The target is a putative tail fiber assembly protein.

Target sequence: MEIITAKNVIAYTNQPDALDMEVAFDHLPGQFVTFTARKDDSAEHGRELYVRAMFGEFGEIRTQAQPEYLPSEAEQQRKLDALQAEATLHIAPLQDAKELKLATPQELDKLEALQRYRIALMRLPQSEGWPSSVTWPEMPQ

Starting binder: DRRERRRRAAEGLEELLDLFAEGRVSPKFIAKFMRYLRRVAKNAKDKELGELAKEYVRRFERAEEARRQ

Every structure and outcome here comes from a computational prediction, with nothing measured at the bench.

## Mutant 1

What do E11W, F29K and Y36D do to the starting binder?

Result: Predicted affinity falls sharply, and no reliable pose emerges. Originally, binder E11 forms a salt bridge with target K39, F29 packs against target E44 and E48, and Y36 lies on target R52 and F55 while hydrogen bonding to E57. Losing both aromatic rings may matter, but the replacements cannot be judged separately.

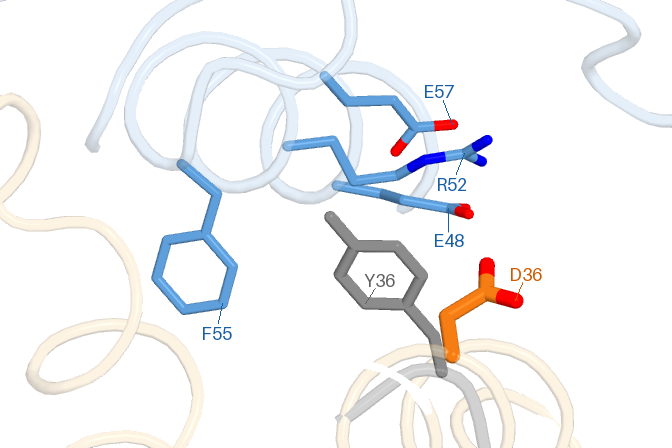
Y36D laid onto the earlier pose near target E48, R52, F55 and E57, with the old side chain gray, the new one orange and target residues blue. Each close-up shows one of several predicted models, with close polar atoms joined by dashes; the discussion ignores those that don't recur across predictions.

## Mutant 2

How does the binder take V25I, in a loop, with V40Q in helix 2?

Result: Predicted affinity rises, making this the incumbent. Both positions keep their target partners, E44 for I25 and F55 for Q40. Elsewhere, binder R5 gains a hydrogen bond to the backbone of target M54, and binder A53 reaches target F55 as Y36 leaves it. Small adjustments across the interface may explain the gain.

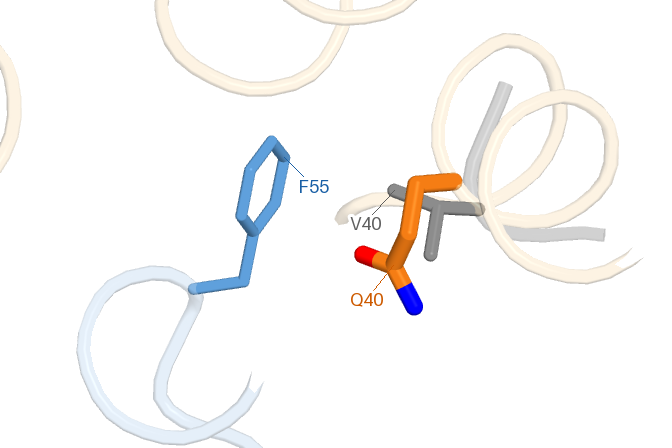
V40Q beside target F55.

## Mutant 3

What happens with A9Y in helix 1 and L49H in helix 3?

Result: The pair is predicted to be strongly deleterious, with no dependable pose. Binder A9 and L49 both touch target F55 in the incumbent. Tyrosine may be too large for the alanine's space, and histidine too polar against a phenyl ring.

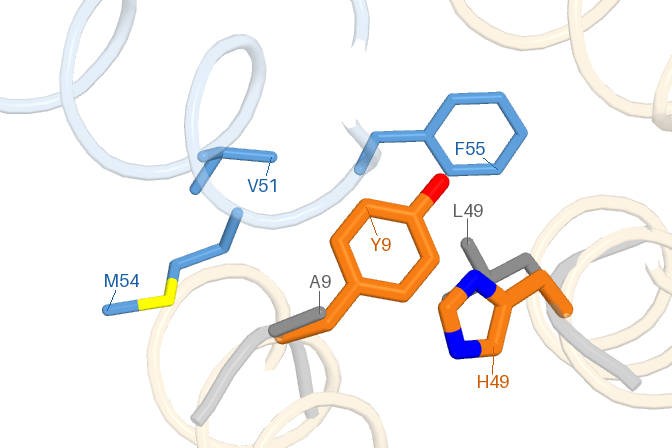
A9Y and L49H near target V51, M54 and F55.

## Mutant 4

What about a pair of tyrosines in helix 1, R5Y and E15Y?

Result: Predicted affinity holds steady, and the incumbent stays. Binder Y5 loses arginine's hydrogen bond to target M54 but packs on M54 and I61. Y15 gives up a salt bridge with target R47 and rests against K39, D40 and R47. The added packing plausibly offsets the lost polar bonds.

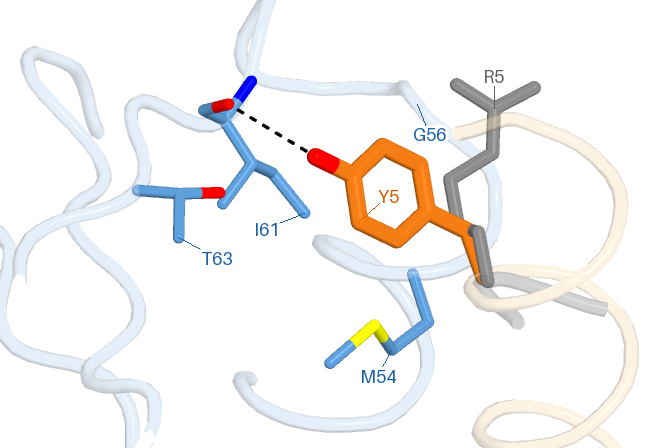
R5Y among target M54, G56, I61 and T63.

## Mutant 5

How does A44N, in a loop, fare alongside L49F?

Result: The combination is predicted to be beneficial and becomes the incumbent. Binder F49 reaches target M54 as well as F55, and binder L52 joins in against F55. N44 grazes that same ring, where alanine made no lasting contact. Fuller nonpolar packing is a likely reason, though neither replacement is tested alone.

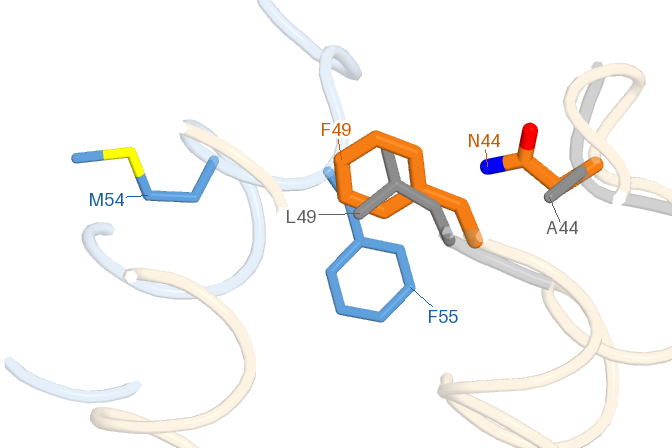
L49F and A44N beside target M54 and F55.

## Mutant 6

What follows from L13A with F29E?

Result: Predicted affinity drops steeply. Binder A13 still touches target F55 but no longer reaches V51. E29 forms a salt bridge with target R52, yet brings negative charge close to target E2 and E48. Repulsion and thinner packing probably outweigh the new bridge.

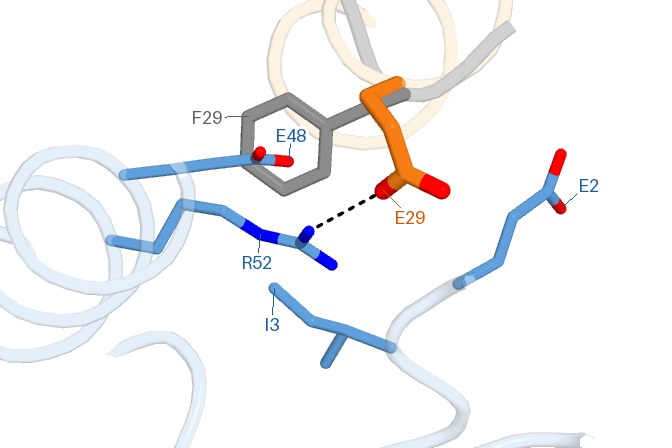
F29E near target E2, I3, E48 and R52, with the old binder laid onto the new pose.

## Mutant 7

How does helix 2 respond to K32Y and F33Y?

Result: These are predicted to be highly deleterious, and the model finds no convincing pose. In the incumbent, binder K32 pairs with target E2, while F33 packs on target E48 and V51. The mutant removes a complementary charge and may force a hydroxyl into a snug, nonpolar spot.

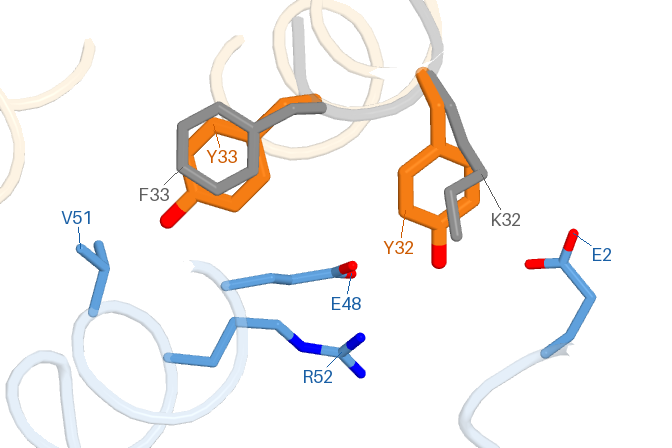
F33Y and K32Y laid onto the earlier pose near target E2, E48, V51 and R52.

## Mutant 8

What does E11W do when paired with F49Y?

Result: Predicted affinity falls a long way. Binder W11 only brushes target K39, losing glutamate's salt bridge along with its unfavorable closeness to target D17. Y49 keeps its packing on target M54 and F55 and adds a hydrogen bond to the M54 backbone. The lost bridge or the cost of burying a hydroxyl could contribute, but the contacts hardly explain so large a drop.

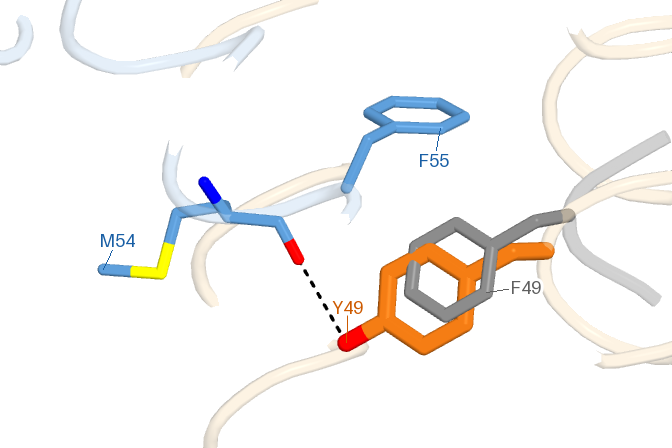
F49Y beside target M54 and F55.

## Mutant 9

Where do R8F, F33A and L37N leave the binder?

Result: Predicted affinity falls heavily, with no trustworthy pose. Binder R8 had hydrogen bonded to the backbone of target P16, packed on P16 and M54, and paired with D17. Phenylalanine cannot supply those polar bonds. F33A also strips away bulk over target V51, and L37N puts a polar group near target F55, so several causes are possible.

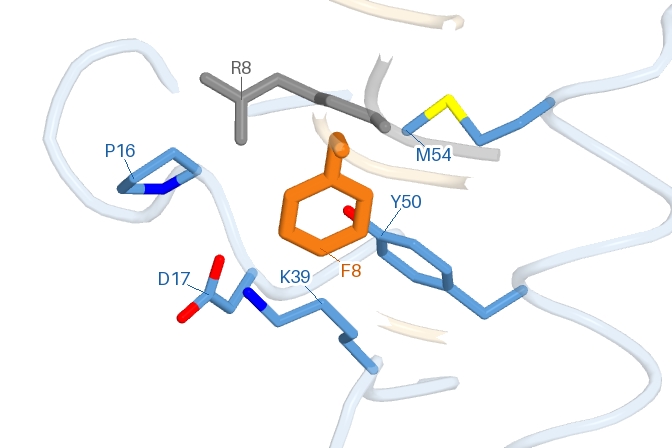
R8F laid onto the earlier pose near target P16, D17, K39, Y50 and M54.

## Mutant 10

What is the effect of E11M with the loop replacement S26T?

Result: The mutant is predicted to be deleterious. Binder T26 keeps serine's hydrogen bonds to target E44 and adds packing there. M11 rests against target K39 but cannot pair with its charge, which makes the missing salt bridge a reasonable suspect.

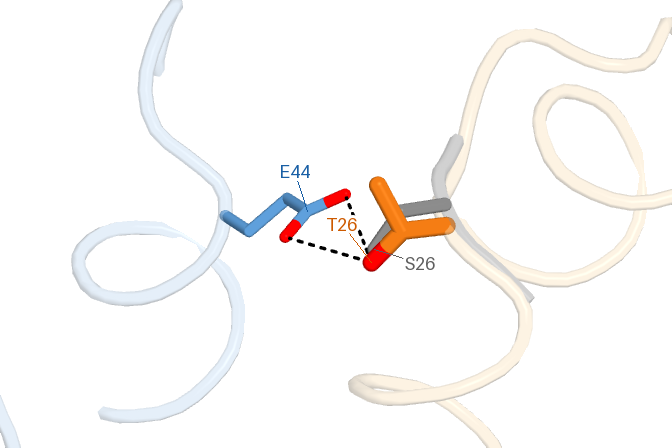
S26T beside target E44.

## Mutant 11

How do G12A, L19M and F29D work together?

Result: Predicted affinity declines sharply. Binder A12 packs on target K39 and Y50, where glycine made only faint contact with K39 and V51, and M19 stays on target R47. D29 loses the ring's contact with target E48 and sets an acid beside target E44, a likely source of repulsion. Binder E15 also loses its bridge to target R47.

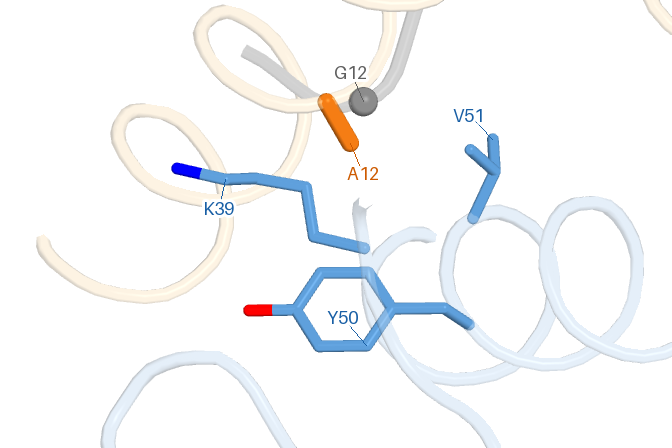
G12A near target K39, Y50 and V51.

## Mutant 12

And the nonpolar replacements L16M and F29W?

Result: Predicted affinity falls. Binder M16 extends from target R47 to V51, and W29 keeps phenylalanine's partners, target E44 and E48. However, binder E15 loses its bridge to target R47 and I25 leaves target E44, suggesting that the new side chains unsettle their neighbors.

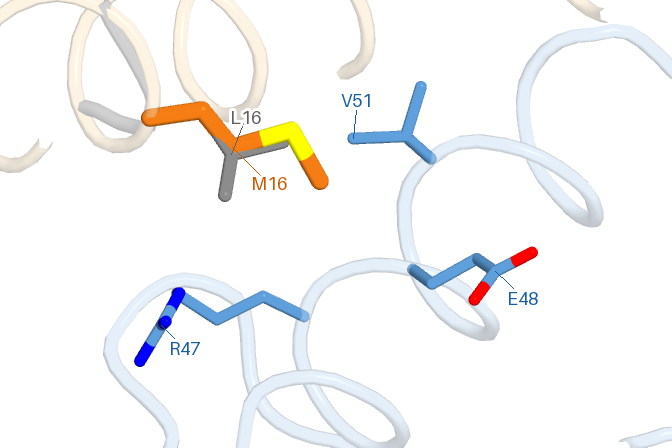
L16M near target R47, E48 and V51.

## Mutant 13

What comes of combining F29H and Y36D?

Result: A strongly deleterious effect is predicted. Binder H29 retains packing on target E44 and E48 and adds a hydrogen bond to E48. D36 still touches target R52, but tyrosine's hydrogen bond to target E57 gives way to a meeting of like charges. That repulsion would also fit mutant 1, which shares Y36D.

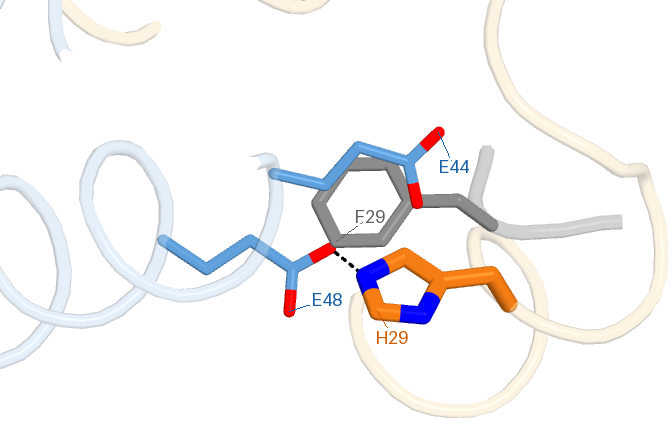
F29H beside target E44 and E48.

## Mutant 14

How does K32R fare with A53I in helix 3?

Result: Predicted affinity falls. Binder R32 keeps the positive charge but loses lysine's bridge to target E2, while I53 still touches target F55. The pose shifts, with binder R5 leaving target M54 and I61 and R8 reaching I61 and T63. The bulkier isoleucine may be nudging the binder aside.

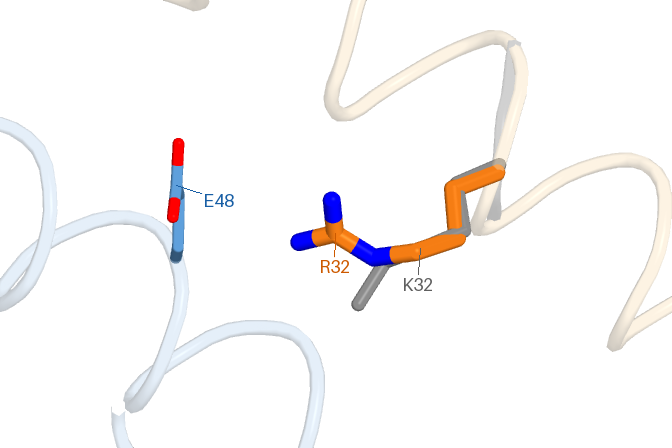
K32R near target E48, with the old binder laid onto the new pose.

## Mutant 15

What do two shorter side chains, E15D and L37V, bring?

Result: They are predicted to be deleterious. Binder D15 bridges to target K39 instead of R47, and V37 packs on target F55, which leucine only grazed. The pose moves much as in mutant 14, again pulling binder R5 off target M54. The shorter side chains may reach their partners at the expense of the wider fit.

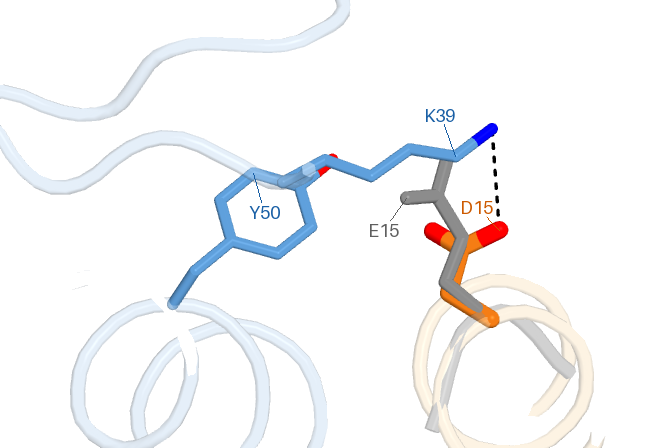
E15D near target K39 and Y50, with the old binder laid onto the new pose.

## Mutant 16

What happens with G12A, F33M and K47A?

Result: Predicted affinity rises, and this mutant takes over as the incumbent. Binder A12 packs on target K39 and Y50, M33 preserves the contacts with target E48 and V51, and binder position 47 stays clear of the target. Binder N44 gains a hydrogen bond to the backbone of target F55, and L37 settles against its ring. Alanine's helix preference and methionine's flexibility may both help. G12A also appears in mutant 11, which points to its companions there as the trouble.

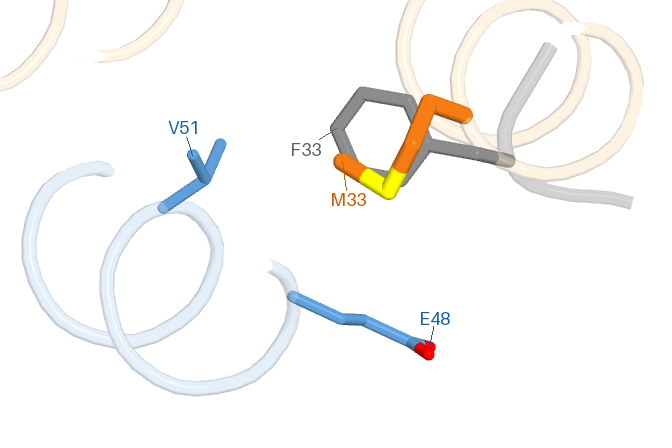
F33M beside target E48 and V51.

## Mutant 17

How do K28R and A53G affect the binder?

Result: The pair is predicted to be neutral, so the incumbent remains. Binder position 28 makes no persistent target contact as lysine or arginine. G53 has only a light touch on target F55, suggesting that alanine's methyl contributes little.

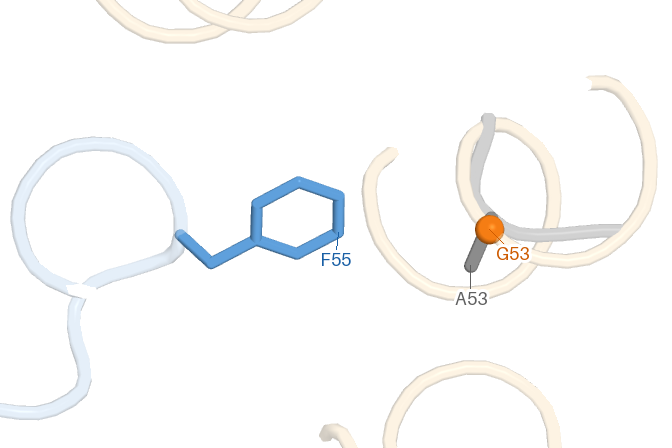
A53G beside target F55.

## Mutant 18

What about R8L, K28R and Y36F?

Result: Predicted affinity is essentially unchanged, and the replacements are not kept. Binder L8 still packs on target P16 and M54 without arginine's hydrogen bond, and R28 stays off the target. F36 loses the bond to target E57 but touches F55 as well as R52. Packing may compensate for those bonds.

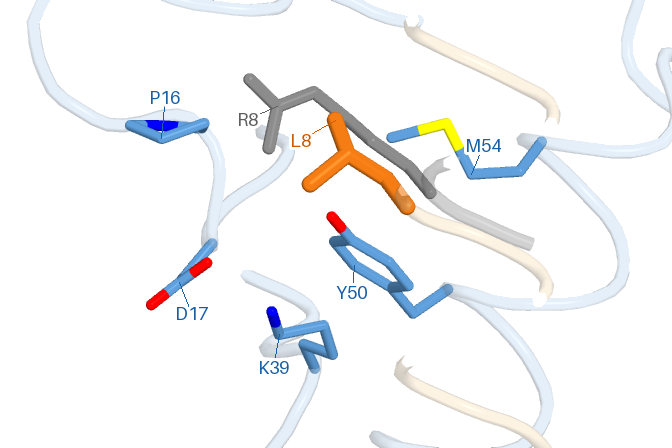
R8L near target P16, D17, K39, Y50 and M54.

## The final design

The best design is mutant 16, carrying G12A, V25I, F33M, V40Q, A44N, K47A and L49F. Its interface is confidently modelled, and its predicted affinity is far above the starting binder's.

Final sequence: DRRERRRRAAEALEELLDLFAEGRISPKFIAKMMRYLRRQAKNNKDAEFGELAKEYVRRFERAEEARRQ

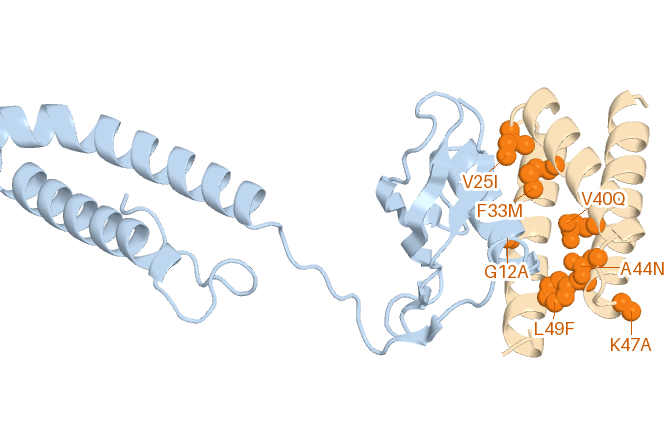
The final complex, with the target pale blue, the binder pale orange and side chains that differ from the start as orange spheres.

## What this target wants

The predictions favor a close, mostly nonpolar fit around target V51, M54 and F55. Binder A9, L13, L37, Q40, F49, L52 and A53 surround F55, N44 bonds to its backbone, and M33 covers target V51. The best designs stay small at binder positions 9, 12 and 53, with phenylalanine at 49.

Around this patch, the predictions favor matched charges: binder E11 with target K39, E15 with target R47, and K32 with target E2 and E48. Phenylalanine suits binder position 29, and an aromatic ring suits 36. Binder R5 and R8 hold the target's M54 and P16 region, though tyrosine at 5 and leucine at 8 appear tolerated.

Avoid acids at binder positions 29 and 36, which face target glutamates, and be wary of added hydroxyls at 33 and 49 or lost bulk at 13 and 33. Since every mutant combines replacements, these preferences remain inferences.